A minibinder against a fungal metallo-beta-lactamase domain

The target was a metallo-beta-lactamase domain-containing protein from leotiomyceta, a group of fungi. The site spanned several strands, a histidine-rich loop and the start of a helix.

Target sequence: MPLQTYHHSSSIKGLSSITTLIVGAEESIMIDPPFLISDAVSVVSWVKTTTDKPLKAVFVTHHHPDHFFSANPILEAFPSAKFYAAPHVVEGINREYAAKVKY

Starting binder: SPEYGVDVDAFEREMVDLVANDAPPEAVADYLNRVGDAINALYDRLDDPELGLSDDDRRFIRRNIMALKPLATIVIAYYYLIPGDTRGFQEIN

Structure prediction before any mutation:
């Protein structure tokens, strides 16, 4: 069964980052949501116009200390979606969040 | 071979081996960790003013980042969408 792959390019202020949507037979997944909230809102609309398969996961491939992914608008719009990463990426996200709160 | 890149071909061969052998969740996590670490290291090089990067060096680094992301994407898609196996991933709070 073929997977369908779609790409969204964020705004220039969002560093023209690429969000990938992969659509399978029963569900879809997203990889690397954008950095800006406004770009995340655009991605929500883009997912809805691209597929009717439910979005079940949002993955991030890396964590960069100067940029926070804006996954919340996407996760709120697709409440069945869970947010995932590999262990080192999760550790980096949690460390940066804790450091940012304490400063 | 430019010192500012990574061995993308090795990462690709490892991805193929992971998928071909239905690698266990520990190997999937290890692979995705190493890809993410490599992407972060490449971004750190772009941000390091002491390296004196040329425009060609910057383009090369960016091409390496763009070559690594699809490798992670394929592994994620293979393990998540085909068998539904999330054991190599962690949920973010």
């Amino acid at each position: 069964m073929p997977l369908q792959t779609y790409h969204h390019s964020s705004s220039i202020k969002g560093l023209s980052s690429i969000t990938t949507l992969i659509v399978g037979a029963e569900e879809s997944i997203m990889i690397d949501p954008p950095f800006l909230i406004s770009d995340a809102v655009s991605v929500v609309s883009w997912v809805k116009t691209t597929t009717d398969k439910p979005l079940k996961a949002v993955f991030v491939t890396h964590h960069h200390p100067d940029h926070f992914f804006s996954a919340n608008p996407i996760l709120e719009a697709f409440p069945s979606a869970k947010f995932y990463a590999a262990p080192h990426v999760v550790e980096g996200i949690n460390r940066e969040y804790a450091a940012k709160v304490k400063y | 071979s430019p010192e500012y890149g990574v061995d993308v071909d090795a990462f690709e061969r490892e991805m193929v081996d992971l998928v071909a052998n239905d690698a266990p969740p520990e190997a999937v996590a290890d692979y995705l960790n190493r890809v993410g670490d490599a992407i972060n290291a490449l971004y750190d090089r772009l941000d390091d003013p002491e390296l004196g990067l040329s425009d060609d060096d910057r383009r090369f680094i960016r091409r390496n980042i763009m070559a690594l992301k699809p490798l992670a994407t394929i592994v994620i898609a293979y393990y998540y969408l085909i068998p539904g196996d999330t054991r190599g991933f962690q949920e973010i709070n």

The binder met this site with its second and third helices and its C-terminal loop. All structures and outcomes here were computed, and none was tested experimentally. Each round edited the parent, meaning the best design so far, and was judged against it.

The first round made I92E in the binder's terminal loop. I92 had formed a backbone hydrogen bond with target F83 and packed against target F83, Y84, A85 and I93. The modelled interface deteriorated. The binder shifted and E92 found no steady partner, probably because a carboxylate suited this nonpolar patch poorly.

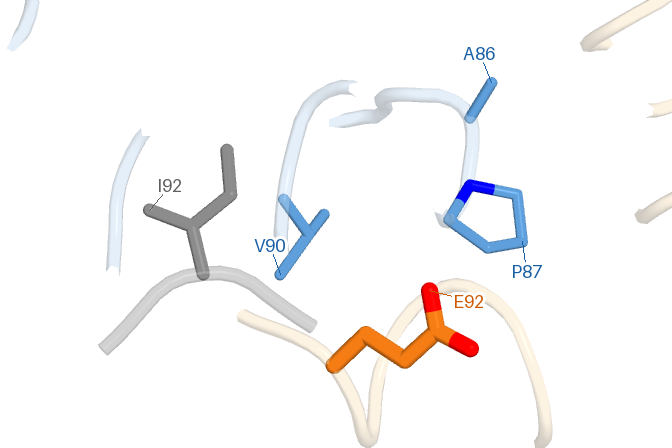
I92E near target A86, P87 and V90, with the two binders superimposed, the old side chain gray, the new one orange and target residues blue. Here and below, any dashes link polar atoms that lie close in one sampled model; a bond that most other predictions lack is treated as absent in the text.

Round two combined A77S+Y80Q+I92L. In the third helix, A77 had grazed target L3, I22 and I29, and Y80 had rested on target I29, A57 and F59; I92 lay against the F83 strand. The modelled interface deteriorated severely, leaving no reliable pose. Two more polar residues facing hydrophobic strands may have been responsible, but the edits could not be separated.

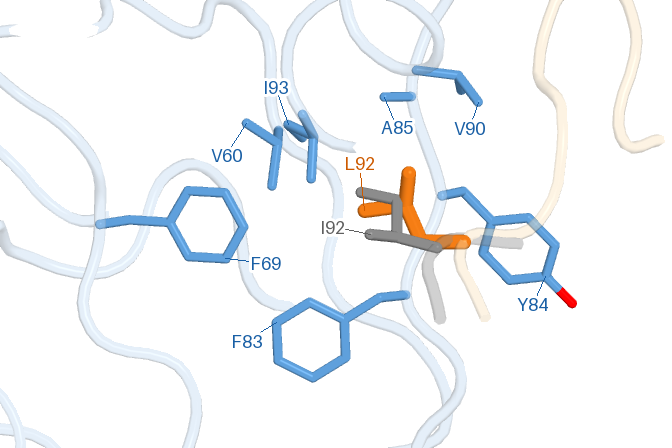
I92L beside target F83, Y84, A85 and I93.

Next came Y43E+A77Y+Y80F, which changed the same two third-helix positions along with Y43, a second-helix residue lying on target H62 and H64. This caused the modelled interface to deteriorate. Yet E43 hydrogen-bonded to target H62, Y77 packed on target L3 and I22, and F80 added target K56 and Y84 to its neighbours. The contacts did not explain the loss.

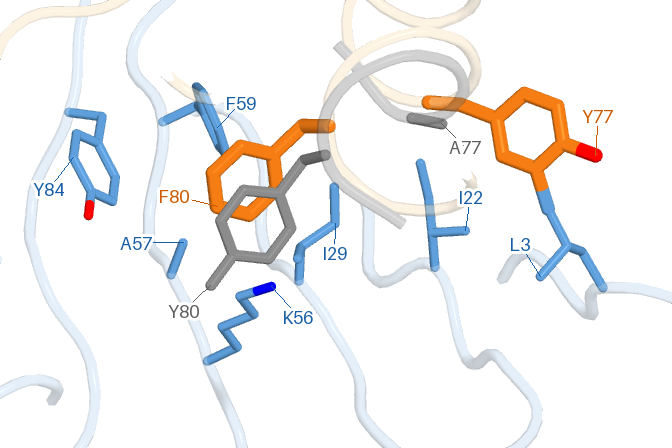
Y80F and A77Y among target L3, I22, I29, F59 and Y84.

In round four, G36A+E91I replaced a second-helix glycine that skimmed target T61 and H62 and a loop glutamate lying against target Y84. The modelled interface improved greatly, and this design became the parent. A36 now packed on target H62, while I91 and binder Y80 both met target Y84. Alanine plausibly filled a gap and steadied the helix, and isoleucine offered the aromatic ring a more hydrophobic partner, though their shares were unresolved.

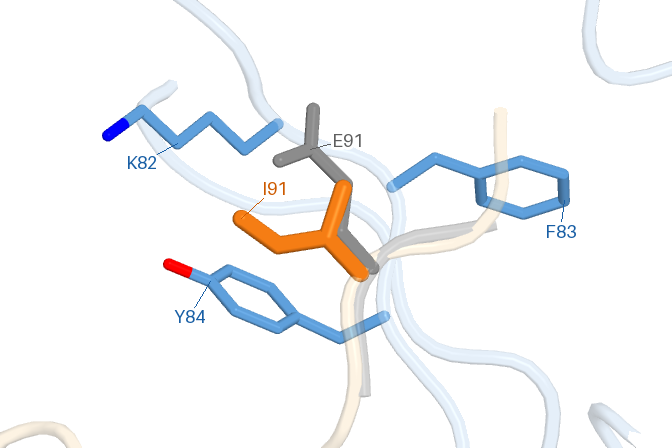
E91I next to target K82, F83 and Y84.

Round five tried Y43F+G88A. In this parent Y43 touched target H62, H64 and H67, and the loop residue G88 brushed target A86 and P87. The modelled interface deteriorated so far that the binder could not be placed with confidence. Either the missing hydroxyl or a less flexible loop might have been the cause.

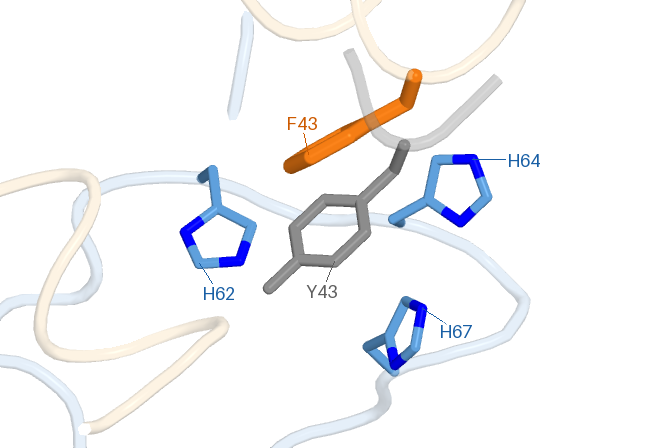
Y43F, superimposed on the parent's pose, with target H62, H64 and H67.

A36Q+Q90A followed. A36 had sat against target H62, while Q90 had packed on target P87 and made a backbone hydrogen bond with target A85. A large deterioration of the modelled interface resulted. Q36 reached target V89 as well as H62, but A90 kept only the backbone bond, and binder Y80 left target Y84. Crowding at 36 or lost packing at 90 could have accounted for this.

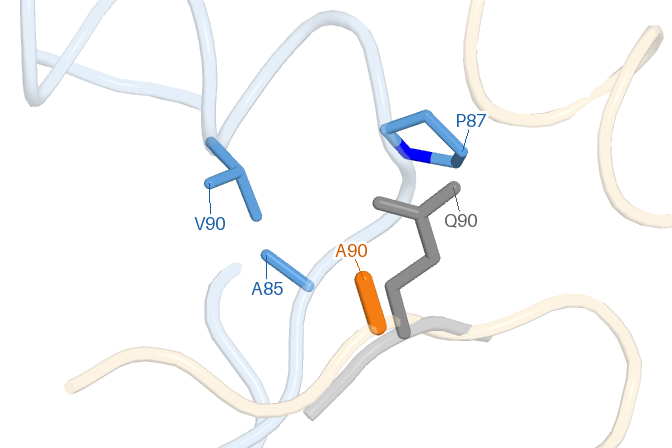
Q90A beside target A85, P87 and V90.

Round seven paired K69R+G88A. K69, in the third helix, had only lightly touched target D32, T61 and H62, as G88 had target A86 and P87. The modelled interface was essentially unchanged, and the parent stayed. R69 gained a salt bridge to target D32 and a hydrogen bond to target T20, perhaps offset by binder T73 and Y43 losing target I31 and H67. G88A was tolerated here, which cast suspicion on Y43F in round five.

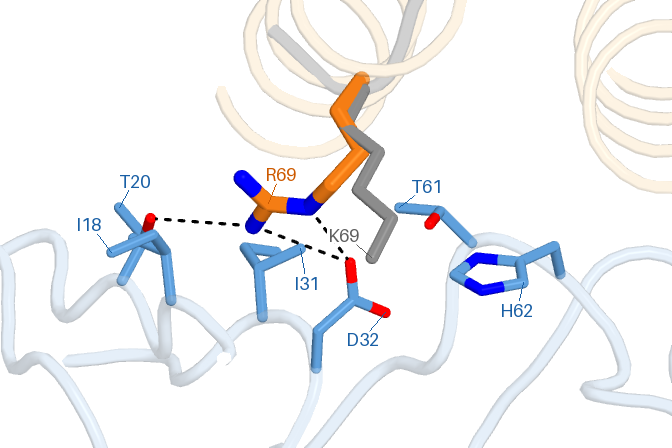
K69R among target T20, D32, T61 and H62.

In round eight, Y43S+I92M altered the tyrosine on the target's histidine loop and the isoleucine on its F83 strand. The modelled interface deteriorated sharply. S43 scarcely reached target H64, and M92 kept its backbone bond but exchanged target Y84 and A85 for V90. Both ends of the interface seemed to have lost useful packing.

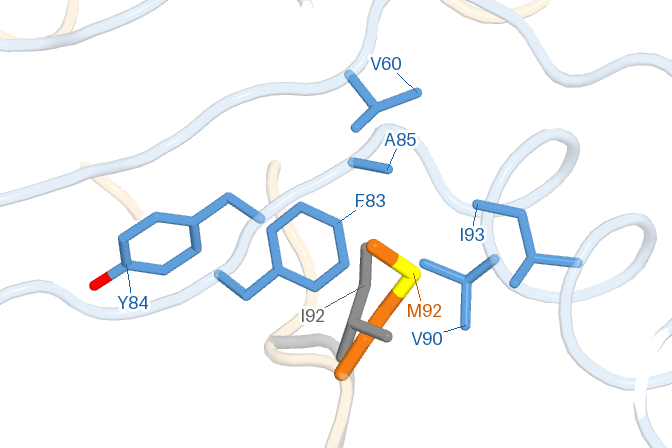
M92 from the I92M edit, near target F83, V90 and I93.

Round nine made L81A+Q90H. L81, in the third helix, had covered target L3, I22, E27 and I29, and Q90 had leaned on target P87. Here the modelled interface deteriorated markedly. A81 retained only target I22, and H90 only the backbone bond to target A85. Alanine was probably too small for its patch, although the histidine may also have contributed.

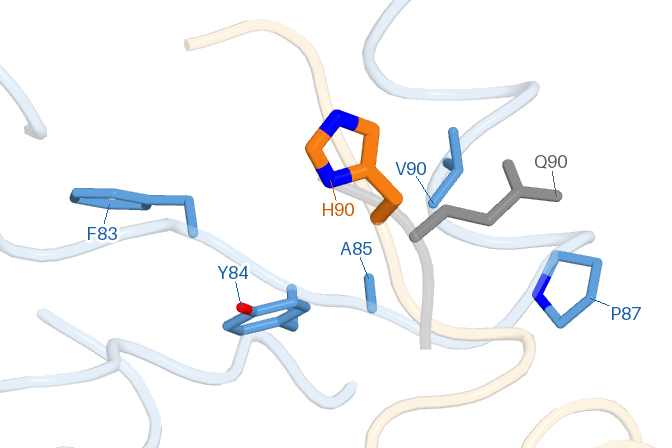
Q90H near target A85, P87 and V90.

Round ten, T73L+Y80I+L81I, reworked the third helix. T73 had touched target I31, Y80 had spanned target I29, A57, F59 and Y84, and L81 had filled the patch around target I22. The modelled interface deteriorated greatly. L73 added target F59, but I80 had no lasting contact and I81 merely grazed target Y84. Hydrophobicity alone seemed insufficient; the beta-branched isoleucines may have had the wrong shape.

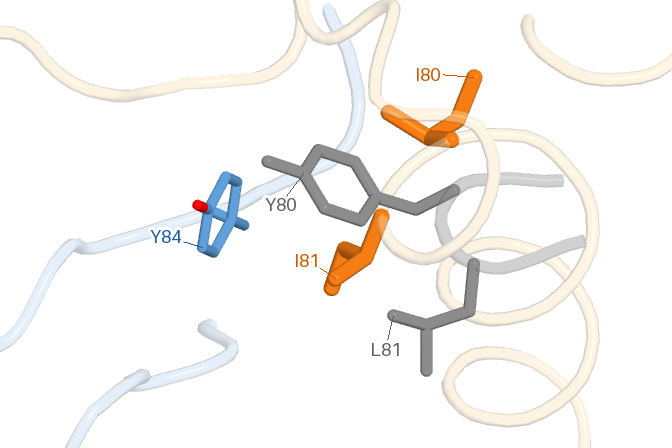
L81I and Y80I, with the two binders superimposed, near target Y84.

Round eleven made the single edit N40D, where the second-helix asparagine had hydrogen-bonded to the backbone of target H63. The modelled interface improved, and the edit was carried forward. D40 kept that bond, and no contact was gained; binder Y43 and D44 even lost contacts with target H67 and H64. A carboxylate may have been a better acceptor or suited the nearby histidines, but the contacts alone did not show why.

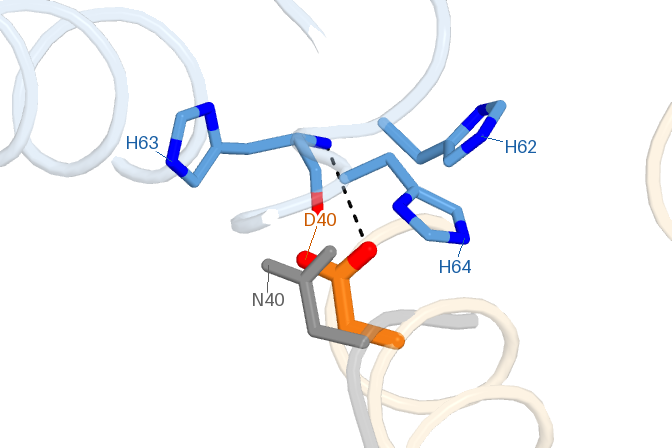
N40D at target H62, H63 and H64.

I91A, in round twelve, shortened the isoleucine resting on target Y84. With this one edit the modelled interface deteriorated substantially. A91 still touched the ring, but binder Y80 lost it and binder A77 lost target I22. Since glutamate had touched it too, the likely requirement was hydrophobic bulk rather than mere contact, supporting a role for E91I in round four.

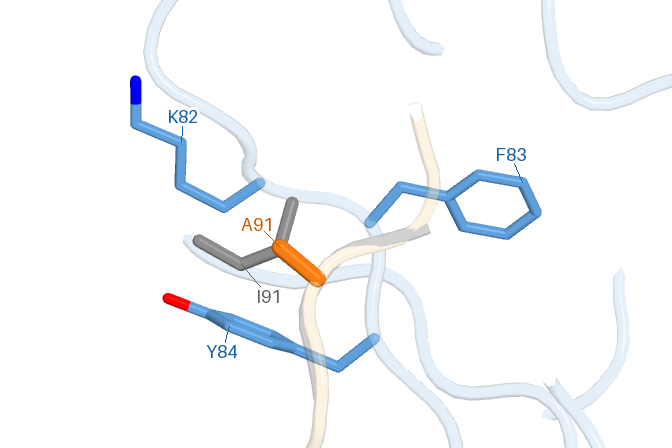
I91A beside target K82, F83 and Y84.

Round thirteen tested D40T+Q90Y. D40 had bonded to the backbone of target H63, and Q90 had engaged target A85, P87 and V90. The deterioration of the modelled interface was large. Both replacements kept the same partners, so the contacts offered no explanation, though losing the charge at 40 would fit round eleven.

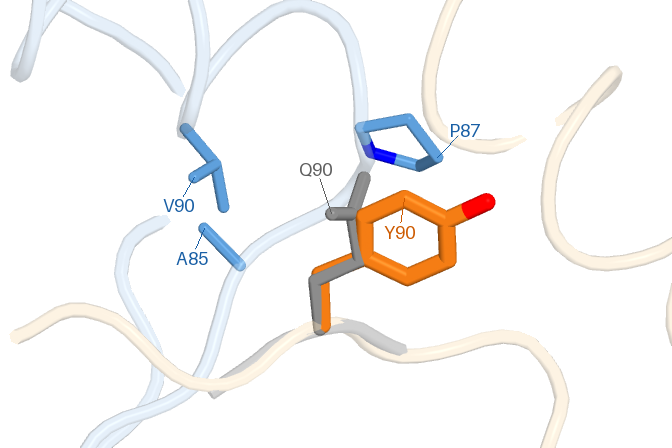
Q90Y against target A85, P87 and V90.

Y43E+K69T+L81V came in round fourteen. Y43 had packed on target H62 and H64, K69 had lain loosely near target D32, and L81 had covered target L3, I22, E27 and I29. The modelled interface deteriorated steeply. T69 remained marginal, E43 kept only target H64, and V81 only target L3 and I29. Smaller side chains probably left both surfaces underfilled.

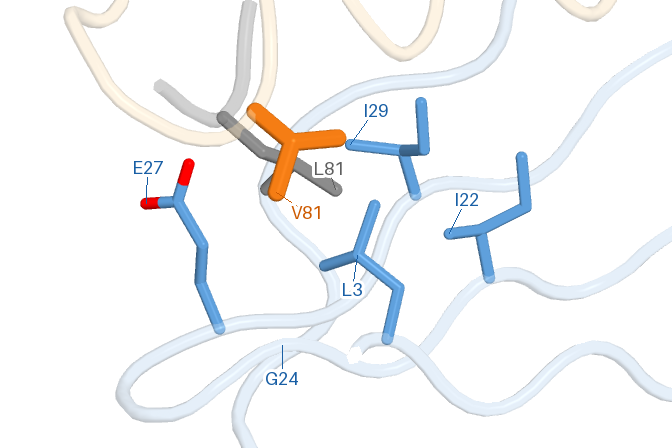
L81V facing target L3, I22, E27 and I29.

Round fifteen brought N33V+A77G. N33, in the second helix, had packed on target H88 and hydrogen-bonded to its backbone, while A77 had touched target I22. The modelled interface deteriorated drastically, and no dependable pose emerged. Valine cannot make a side-chain hydrogen bond and glycine tends to weaken helices, so either could have been responsible.

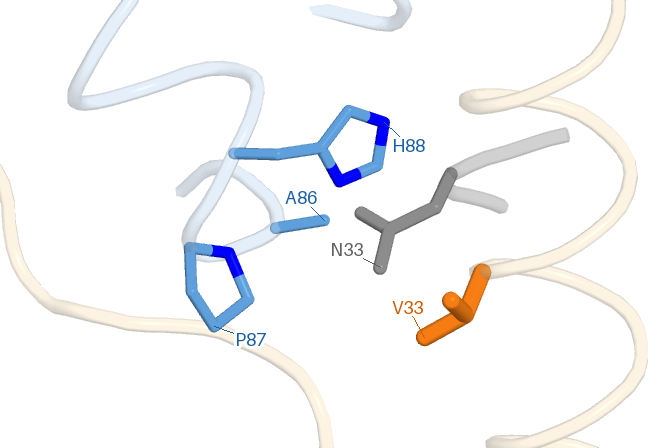
N33V near target A86, P87 and H88.

Round sixteen combined D40E+I76M+L81F. D40 had bonded to the backbone of target H63, I76 in the third helix had packed on target I31 and F59, and L81 had occupied the patch around target I22. The modelled interface improved, and all three edits were kept. E40 preserved its bond and added packing on target H63, M76 traded target I31 for T61, and F81 extended to target G24. Binder Y80 gained a hydrogen bond to target E27 while leaving K56 and Y84. Longer side chains may have fitted the surface more fully, but none was tested alone.

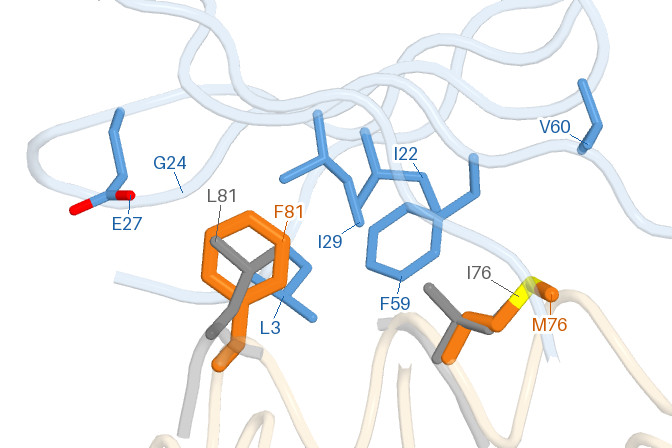
L81F and I76M with target L3, I22, G24, E27, I29 and F59.

This design was the best overall. It differed from the start by G36A+N40E+I76M+L81F+E91I, and its modelled interface was confidently predicted and greatly improved.

Final binder: SPEYGVDVDAFEREMVDLVANDAPPEAVADYLNRVADAIEALYDRLDDPELGLSDDDRRFIRRNIMALKPLATIVMAYYYFIPGDTRGFQIIN

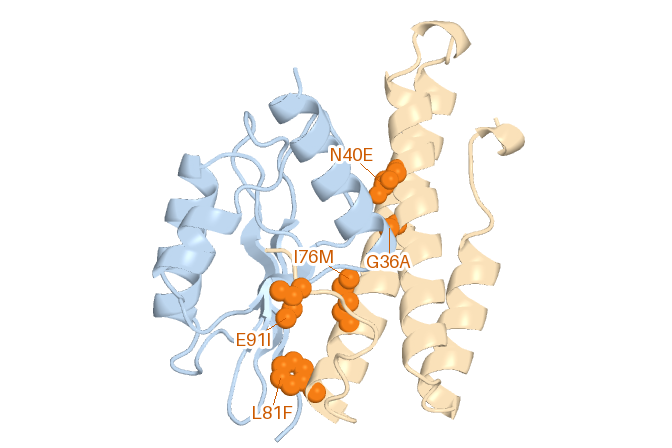
The final complex, with the target pale blue, the binder pale orange and the side chains that differ from the start as orange spheres.

The predictions favored a binder that held three parts of this target. At the histidine loop, they favored alanine at binder position 36, an acidic residue at 40 bonded to the backbone of target H63, and tyrosine at 43, with N33 bonded to target H88 nearby. Across the target strands bearing I22, I29 and F59, they favored methionine at 76, tyrosine at 80 and leucine or phenylalanine at 81. Along target F83 to P87, they favored glutamine at 90 and isoleucines at 91 and 92, with 90 and 92 also pairing through the backbone.

The clearest things to avoid were a negative charge at binder position 92 and alanine at 91, each tested alone. Designs that replaced Y43, Y80 or Q90, or put a smaller or beta-branched residue at 81, also fared worse in the predictions, though always with other edits present.